Biochemist: This site on a BFN domain-containing protein from Planctomycetota offers a strand edge with backbone groups to satisfy, flanked by a mix of greasy and charged side chains. How does a 70-residue minibinder cover both?

The target: MSKDGQQDKFRLGFLTEIRIGERGYVGGLLVTNHLGRPLEFQCTAPVKPNRTQEILYGPTLETFLLAELIGRTLVEKIGVKPHLVLVEREELLELRRHINVPVACLVESLPSDQAGIGLGRQSVIWHSEFKDDGTTIKEGTKCITADADLSEPFQRVRDALSEALGTGSPPQTPTANPAPTNRDAA

The starting binder: SLEEEIKRAAAAAPGRSLSELAEAFAEIEDELAANNLLPIITIRFRDDDGDDPVYEAVSYVDYSDFALRR

Predicted structure:
Amino acid sequence: MSKDGQQDKFRLGFLTEIRIGERGYVGGLLVTNHLGRPLEFQCTAPVKPNRTQEILYGPTLETFLLAELIGRTLVEKIGVKPHLVLVEREELLELRRHINVPVACLVESLPSDQAGIGLGRQSVIWHSEFKDDGTTIKEGTKCITADADLSEPFQRVRDALSEALGTGSPPQTPTANPAPTNRDAA
Amino acid sequence: SLEEEIKRAAAAAPGRSLSELAEAFAEIEDELAANNLLPIITIRFRDDDGDDPVYEAVSYVDYSDFALRR
Repeated sequence: MSKDGQQDKFRLGFLTEIRIGERGYVGGLLVTNHLGRPLEFQCTAPVKPNRTQEILYGPTLETFLLAELIGRTLVEKIGVKPHLVLVEREELLELRRHINVPVACLVESLPSDQAGIGLGRQSVIWHSEFKDDGTTIKEGTKCITADADLSEPFQRVRDALSEALGTGSPPQTPTANPAPTNRDAA
Repeated sequence: SLEEEIKRAAAAAPGRSLSELAEAFAEIEDELAANNLLPIITIRFRDDDGDDPVYEAVSYVDYSDFALRR
């Protein structure tokens, strides 16, 4: 994939997050070109809500943490800006209220009562209050081939987050690092 | 300040892997949470400069005011 050709095409951001037990949430944002080649990756350190936030936000806590705090932060800080941010959970469409980039949720099939389009092997829907996003998404994603698997980059993000921050277990390669780390983190 | 400590920790480990940078922040995880600070780790994949991916672990957001307002 030519670097010059990448600059002329549409860039996708894949935003996902995992929960790491009591440590809280970690988010990741992978920006790719239209062919799925990675351009930039960002992740957060674990975010753990404090007791006051748990009480005051109640049922809205998770959406605040994932969309407003983690998602907005990653999109605002990333250097290679995506033209479209993809999420896997419909509640994360609320991110659109906090950024200037369209947000779409990957779905297996379009609900009969929601606006959306096919995209690659999947479909996407967007926030109902941002009706003009549909036009922007349709035009920008014309370069995405019908056989593209848009769920695959999300798995790459989850794998990277899990490997780095996972369950705290030793690496899968049991004999690869038998000694204490030979590359010490500061 | 805590912000300066975060920047020093990240800057002191250039070329570290994602897991090594994440581990460095895990050592101050409780202090980060108590101060509403969110560190960001960035990895760029730029081939035109001829180098491997560049790790940059220094960015943060102070979310104390943000977290209490909806």

Structural biologist: Every structure and outcome here is a computed prediction, not a measurement. The binder's first strand pairs with the target's Leu39 to Ala45, while its second helix and a late loop lie against neighboring surfaces.

Biochemist: Take the binder swaps V61S and R70L together.

Structural biologist: Val61, on the second strand, rests against the target's Thr73 and Lys77; loop residue Arg70 grazes target Tyr57. The pair is predicted to be neutral. Neither replacement keeps a steady contact, so the old ones may be dispensable.

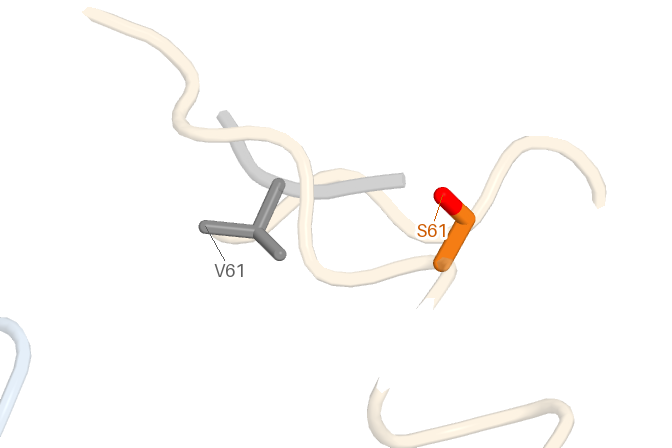
V61S, with the old binder overlaid on the new pose: old side chain gray, new orange, and no target residue (blue elsewhere) near enough to draw. Throughout, dashed lines are the polar contacts of just the one model drawn; the text follows the consensus of the predictions, so the two can differ.

Biochemist: What about R44Q?

Structural biologist: Arg44, on the first strand, forms a salt bridge with target Glu40. No change in binding is predicted. Glutamine loses the bridge but still lies against Glu40, which may suffice.

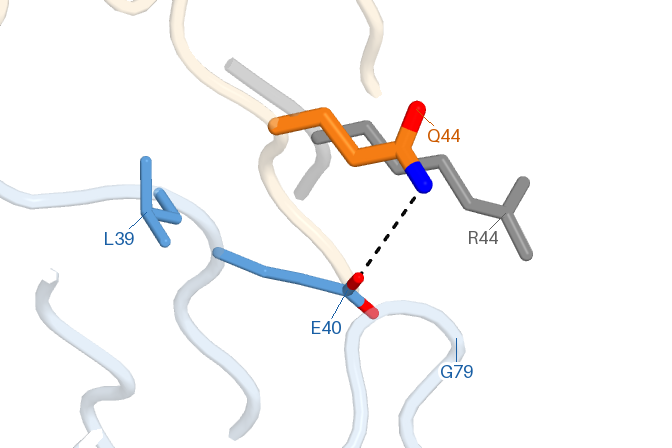
R44Q beside target Leu39, Glu40 and Gly79.

Biochemist: And A67L, in the late loop?

Structural biologist: Ala67's backbone hydrogen-bonds to target Tyr57. The swap is predicted to be neutral. Leucine touches target Gln53 instead, perhaps an even trade.

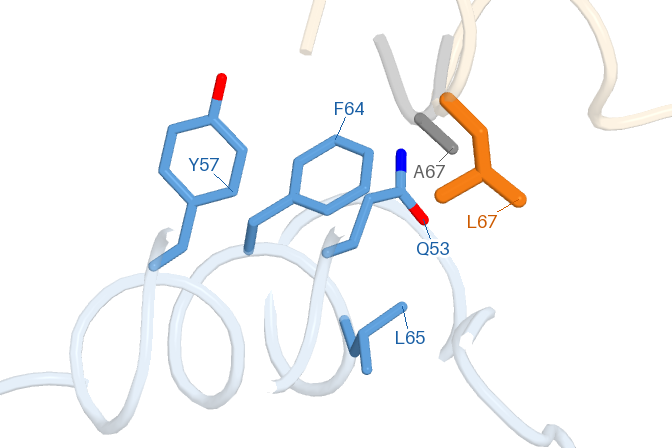
A67L with target Gln53, Tyr57, Phe64 and Leu65.

Biochemist: Suppose P39A comes with A67S.

Structural biologist: Besides Ala67's bond, this involves Pro39, which sits against target Ala45 and hydrogen-bonds to it, backbone to backbone. Predicted binding is about the same. Ala39 keeps that bond, while Ser67 has no steady partner.

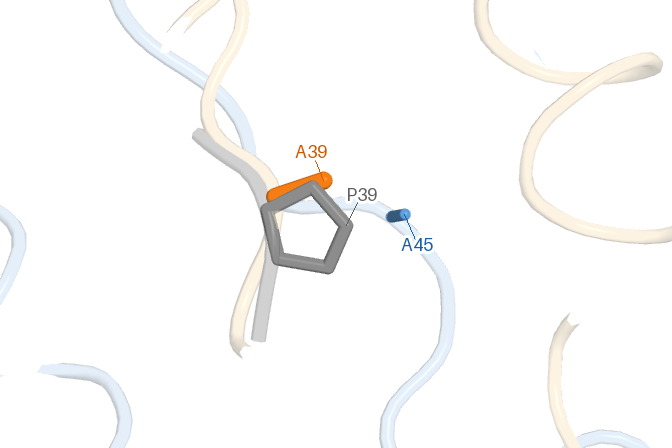
P39A next to target Ala45.

Biochemist: What does L68Q do?

Structural biologist: Loop residue Leu68 only brushes the target's Leu56 and Tyr57. Neither gain nor loss is predicted. Glutamine makes no lasting contact, but there was probably little to lose.

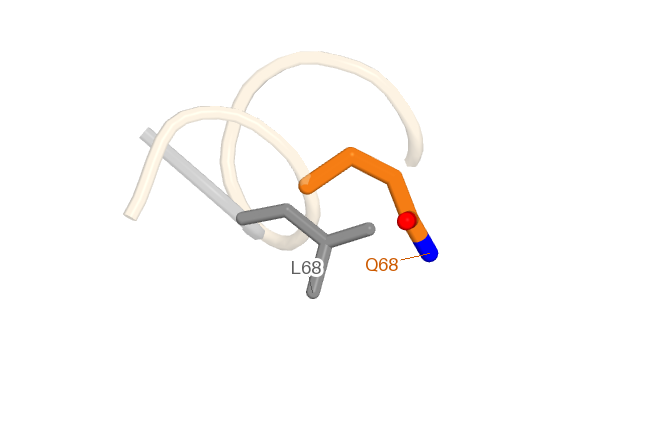
L68Q, old binder overlaid on the new pose, with no target residue in range.

Biochemist: And A13M?

Structural biologist: Ala13, in the first helix, has no steady target contact. This mutant is predicted to bind much as before, and methionine finds no regular partner either.

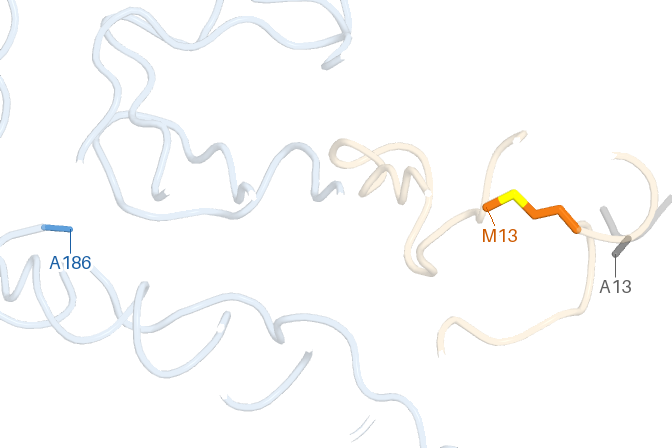
A13M near target Ala186.

Biochemist: How about A24L with P39L?

Structural biologist: Ala24, in the second helix, has no steady target contact, and Pro39 pairs with target Ala45. The predicted gain is large, making this the best design so far. Leu24 stays off the target, and Leu39 keeps the backbone bond. Binder Ile40 shifts from target Thr44 and Leu74 to Lys77. These contacts don't explain the gain. The leucines might firm up the binder's own fold, but neither can be credited alone.

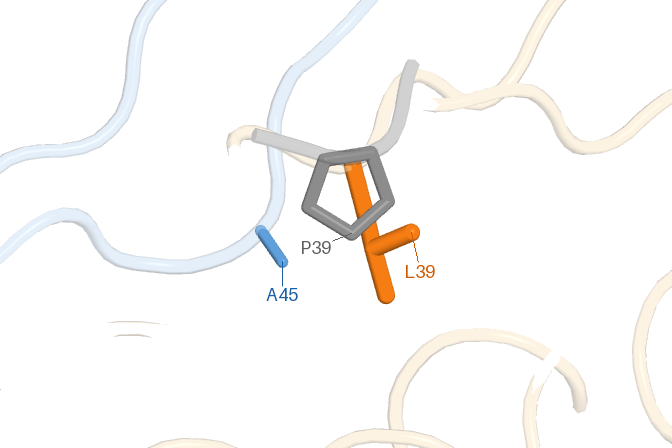
P39L against target Ala45.

Biochemist: With both leucines kept, what about F45Y?

Structural biologist: Phe45, on the first strand, lies against the target's Pro38, Leu39 and Glu40, with a backbone bond to Leu39. The swap is predicted to be neutral and is set aside. Tyrosine preserves all that except the Glu40 contact.

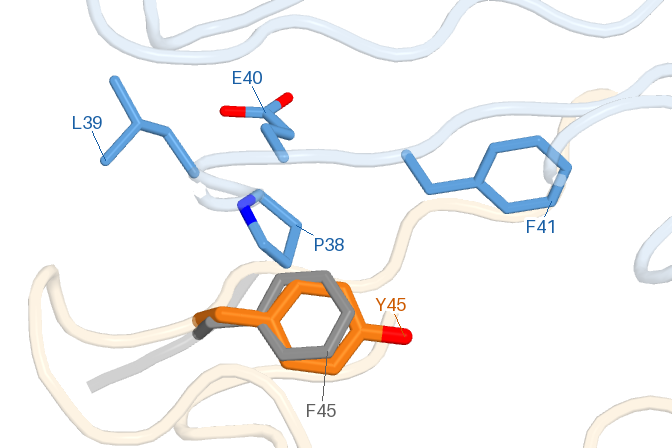
F45Y with target Pro38, Leu39, Glu40 and Phe41.

Biochemist: And F66L?

Structural biologist: Phe66, in the late loop, nestles against target Phe64, Leu69 and Arg72. Predicted binding holds steady. Leucine trades Arg72 for Glu68 and keeps the others, suggesting that this patch accepts a nonaromatic hydrophobe.

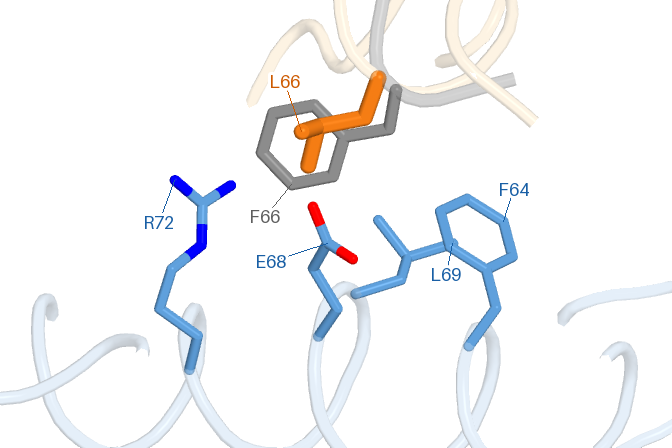
F66L among target Phe64, Glu68, Leu69 and Arg72.

Biochemist: What happens with A33N?

Structural biologist: Ala33, in the second helix, just reaches target Lys48. Asparagine is predicted to stabilize the complex and joins the best design so far. It leans on Lys48 and hydrogen-bonds to the target backbone at Pro46 and Lys48. Its amide probably satisfies exposed loop groups that a methyl cannot.

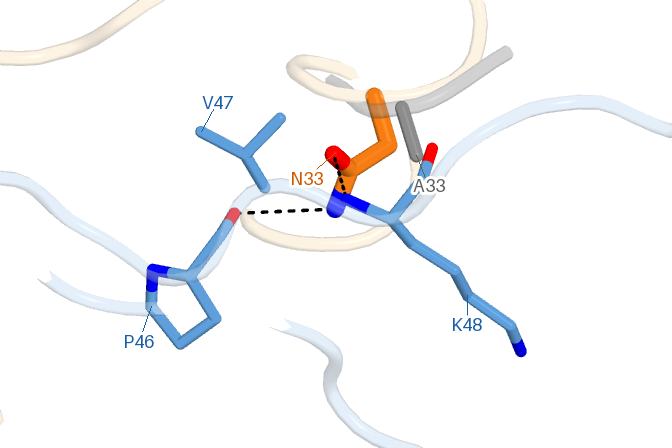
A33N beside target Pro46, Val47 and Lys48.

Biochemist: Then N36D?

Structural biologist: Asn36, in the loop before the first strand, skims target Asn50. The mutant is predicted to bind more weakly. Aspartate has no steady contact; its charge may be unwelcome, but so faint a lost contact explains little.

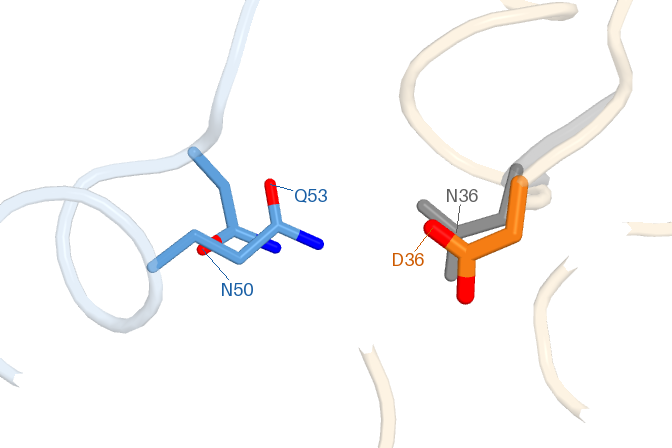
N36D near target Asn50 and Gln53.

Biochemist: What of E20D plus I40V?

Structural biologist: Glu20, in the second helix, has no steady partner; Ile40, on the first strand, touches target Gln42 and Lys77. Together the swaps are predicted to be deleterious. Val40 exchanges Lys77 for Leu74, and binder Asn33 loses its bond to target Pro46. Asp20 stays off the target, but aspartate suits helices poorly, so either swap could be responsible.

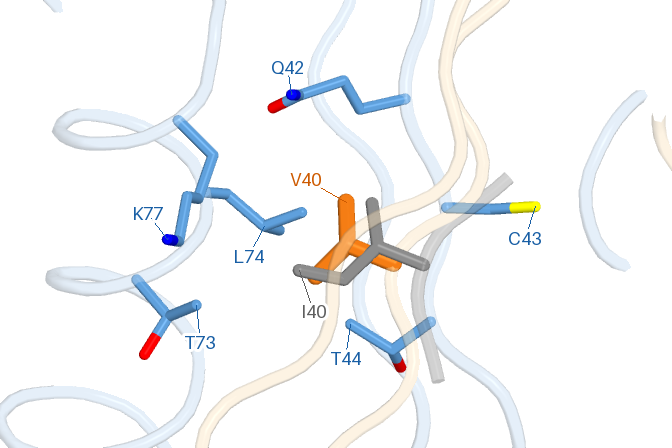
I40V with target Gln42, Thr44, Leu74 and Lys77.

Biochemist: And L38S?

Structural biologist: Leu38, on the first strand, tucks against target Thr44, Leu69 and Thr73. A loss is predicted. Serine hydrogen-bonds to the backbone of target Ala45 but gives up that packing, apparently a poor exchange on a largely nonpolar patch.

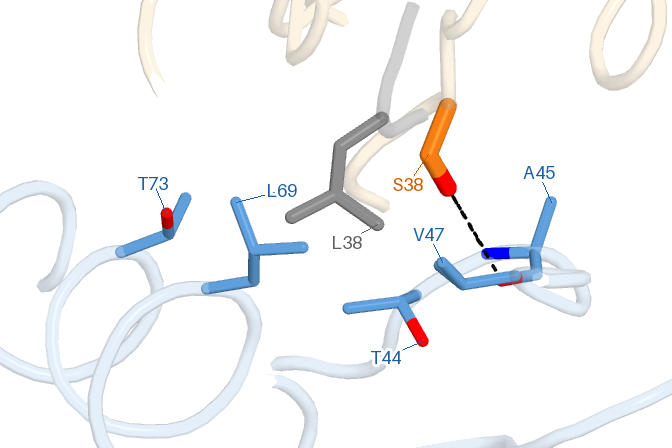
L38S with target Thr44, Ala45, Leu69 and Thr73.

Biochemist: What about F45Y again, now with Asn33 present?

Structural biologist: Phe45 still touches target Pro38, Leu39 and Glu40. This time the swap is predicted to be beneficial, giving a new best design so far. Tyrosine retains those contacts and the backbone bond, while binder Phe25 settles onto target Thr44, Ala45 and Pro46. The hydroxyl has no evident partner. Given the earlier neutral result, the benefit may depend on how the whole binder seats.

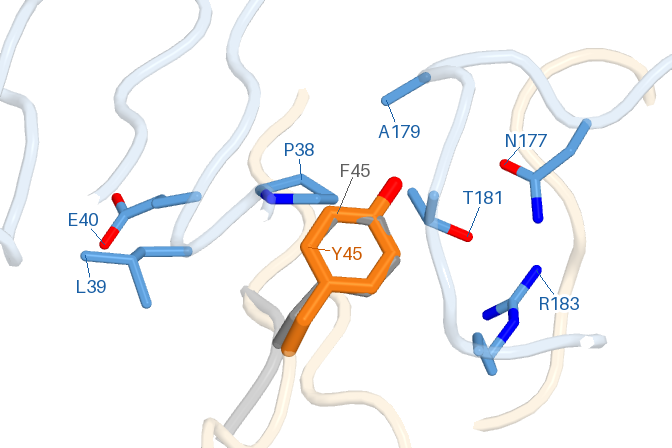
F45Y with target Pro38, Leu39 and Glu40, plus tail residues including Arg183.

Biochemist: Keeping Tyr45, what does D51G do?

Structural biologist: Loop residue Asp51 has no steady target contact. The predicted effect is neutral. Glycine makes none either, and binder Phe25 slips off target Pro46 without apparent cost.

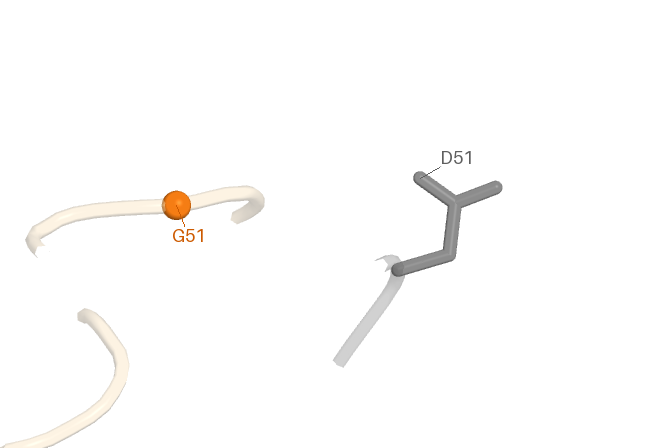
D51G, old binder overlaid on the new pose, with no target residue close by.

Biochemist: And V54R with Y63F?

Structural biologist: Both are in loops: Val54 has no steady partner, and Tyr63 touches target Leu69. The pair is predicted to destabilize the complex severely. Arg54 stays off the target, and Phe63 adds target Val47. Binder Leu18 and Arg44 lose target Phe41 and Val80, respectively. The pose may have shifted, but the contacts don't single out either swap.

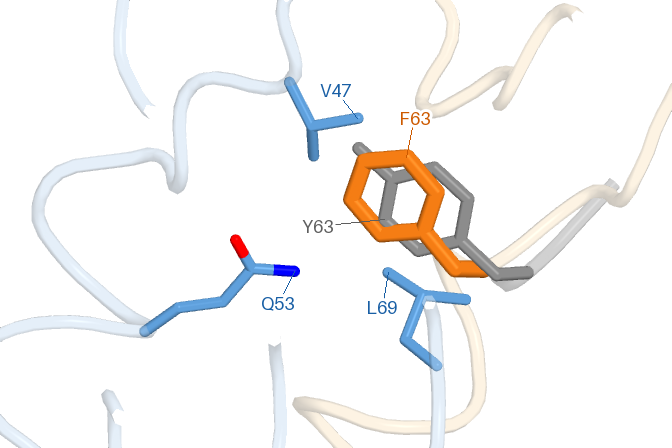
Y63F with target Val47, Gln53 and Leu69.

Biochemist: What about I40T alone?

Structural biologist: Ile40 lies against target Gln42 and Lys77. Weaker binding is predicted. Threonine keeps only Gln42, and binder Phe25 leaves target Thr44 through Pro46. Valine also lost Lys77, so isoleucine's longer nonpolar reach may matter.

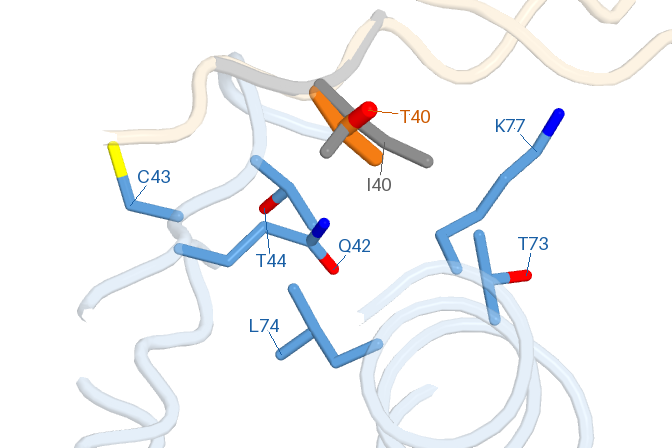
I40T with target Gln42, Thr44, Leu74 and Lys77.

Biochemist: And E29S?

Structural biologist: Glu29, in the second helix, makes a salt bridge with target Arg23 and rests on Pro46. The predicted loss is large. Serine, short and uncharged, forfeits the bridge and hardly reaches Pro46, probably loosening the helix's hold.

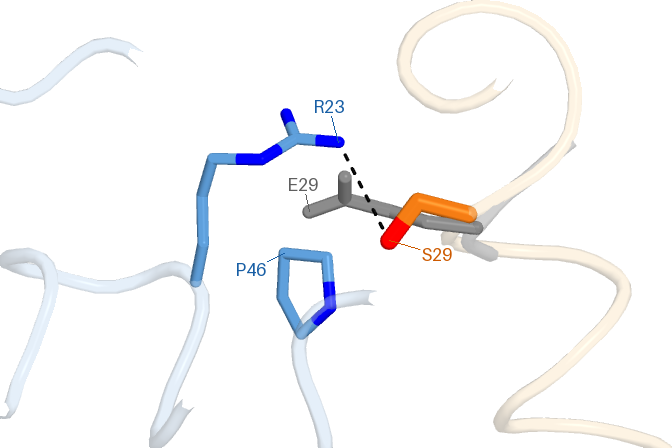
E29S with target Arg23 and Pro46.

Biochemist: Which design comes out best overall?

Structural biologist: The one carrying A24L, A33N, P39L and F45Y. It is predicted to bind far more tightly than the start, with a confidently modelled interface.

Its sequence: SLEEEIKRAAAAAPGRSLSELAELFAEIEDELNANNLLLIITIRYRDDDGDDPVYEAVSYVDYSDFALRR

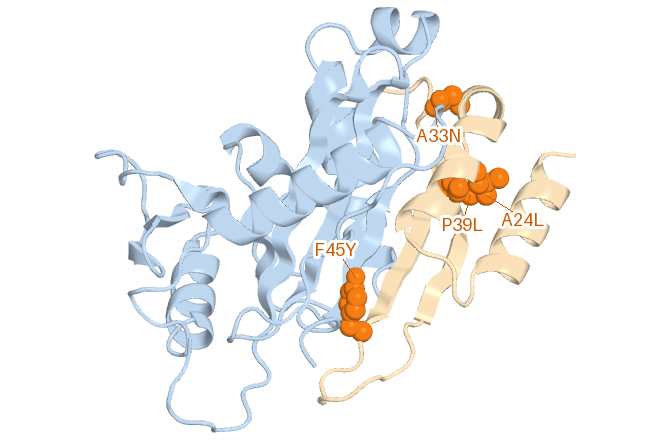
The final complex, target pale blue and binder pale orange, with side chains changed from the start as orange spheres.

Biochemist: So what does this target want from a binder?

Structural biologist: The predictions favor a strand whose backbone, at binder positions 39, 41, 43 and 45, pairs with target Ala45, Cys43, Phe41 and Leu39. That strand does best with bulky hydrophobes at 38 and 40 and, in the final setting, tyrosine at 45. On the second helix they favor glutamate at 29 for target Arg23 and asparagine at 33 for the backbone around target Lys48, with binder Leu18 and Phe25 supplying nonpolar packing. The leucines at 24 and 39 are supported only as a pair.

Binder positions 44, 61 and 66 to 68 look tolerant. The predictions argue against small polar residues at 29, 38 or 40, aspartate at 36, and the combinations E20D with I40V and V54R with Y63F.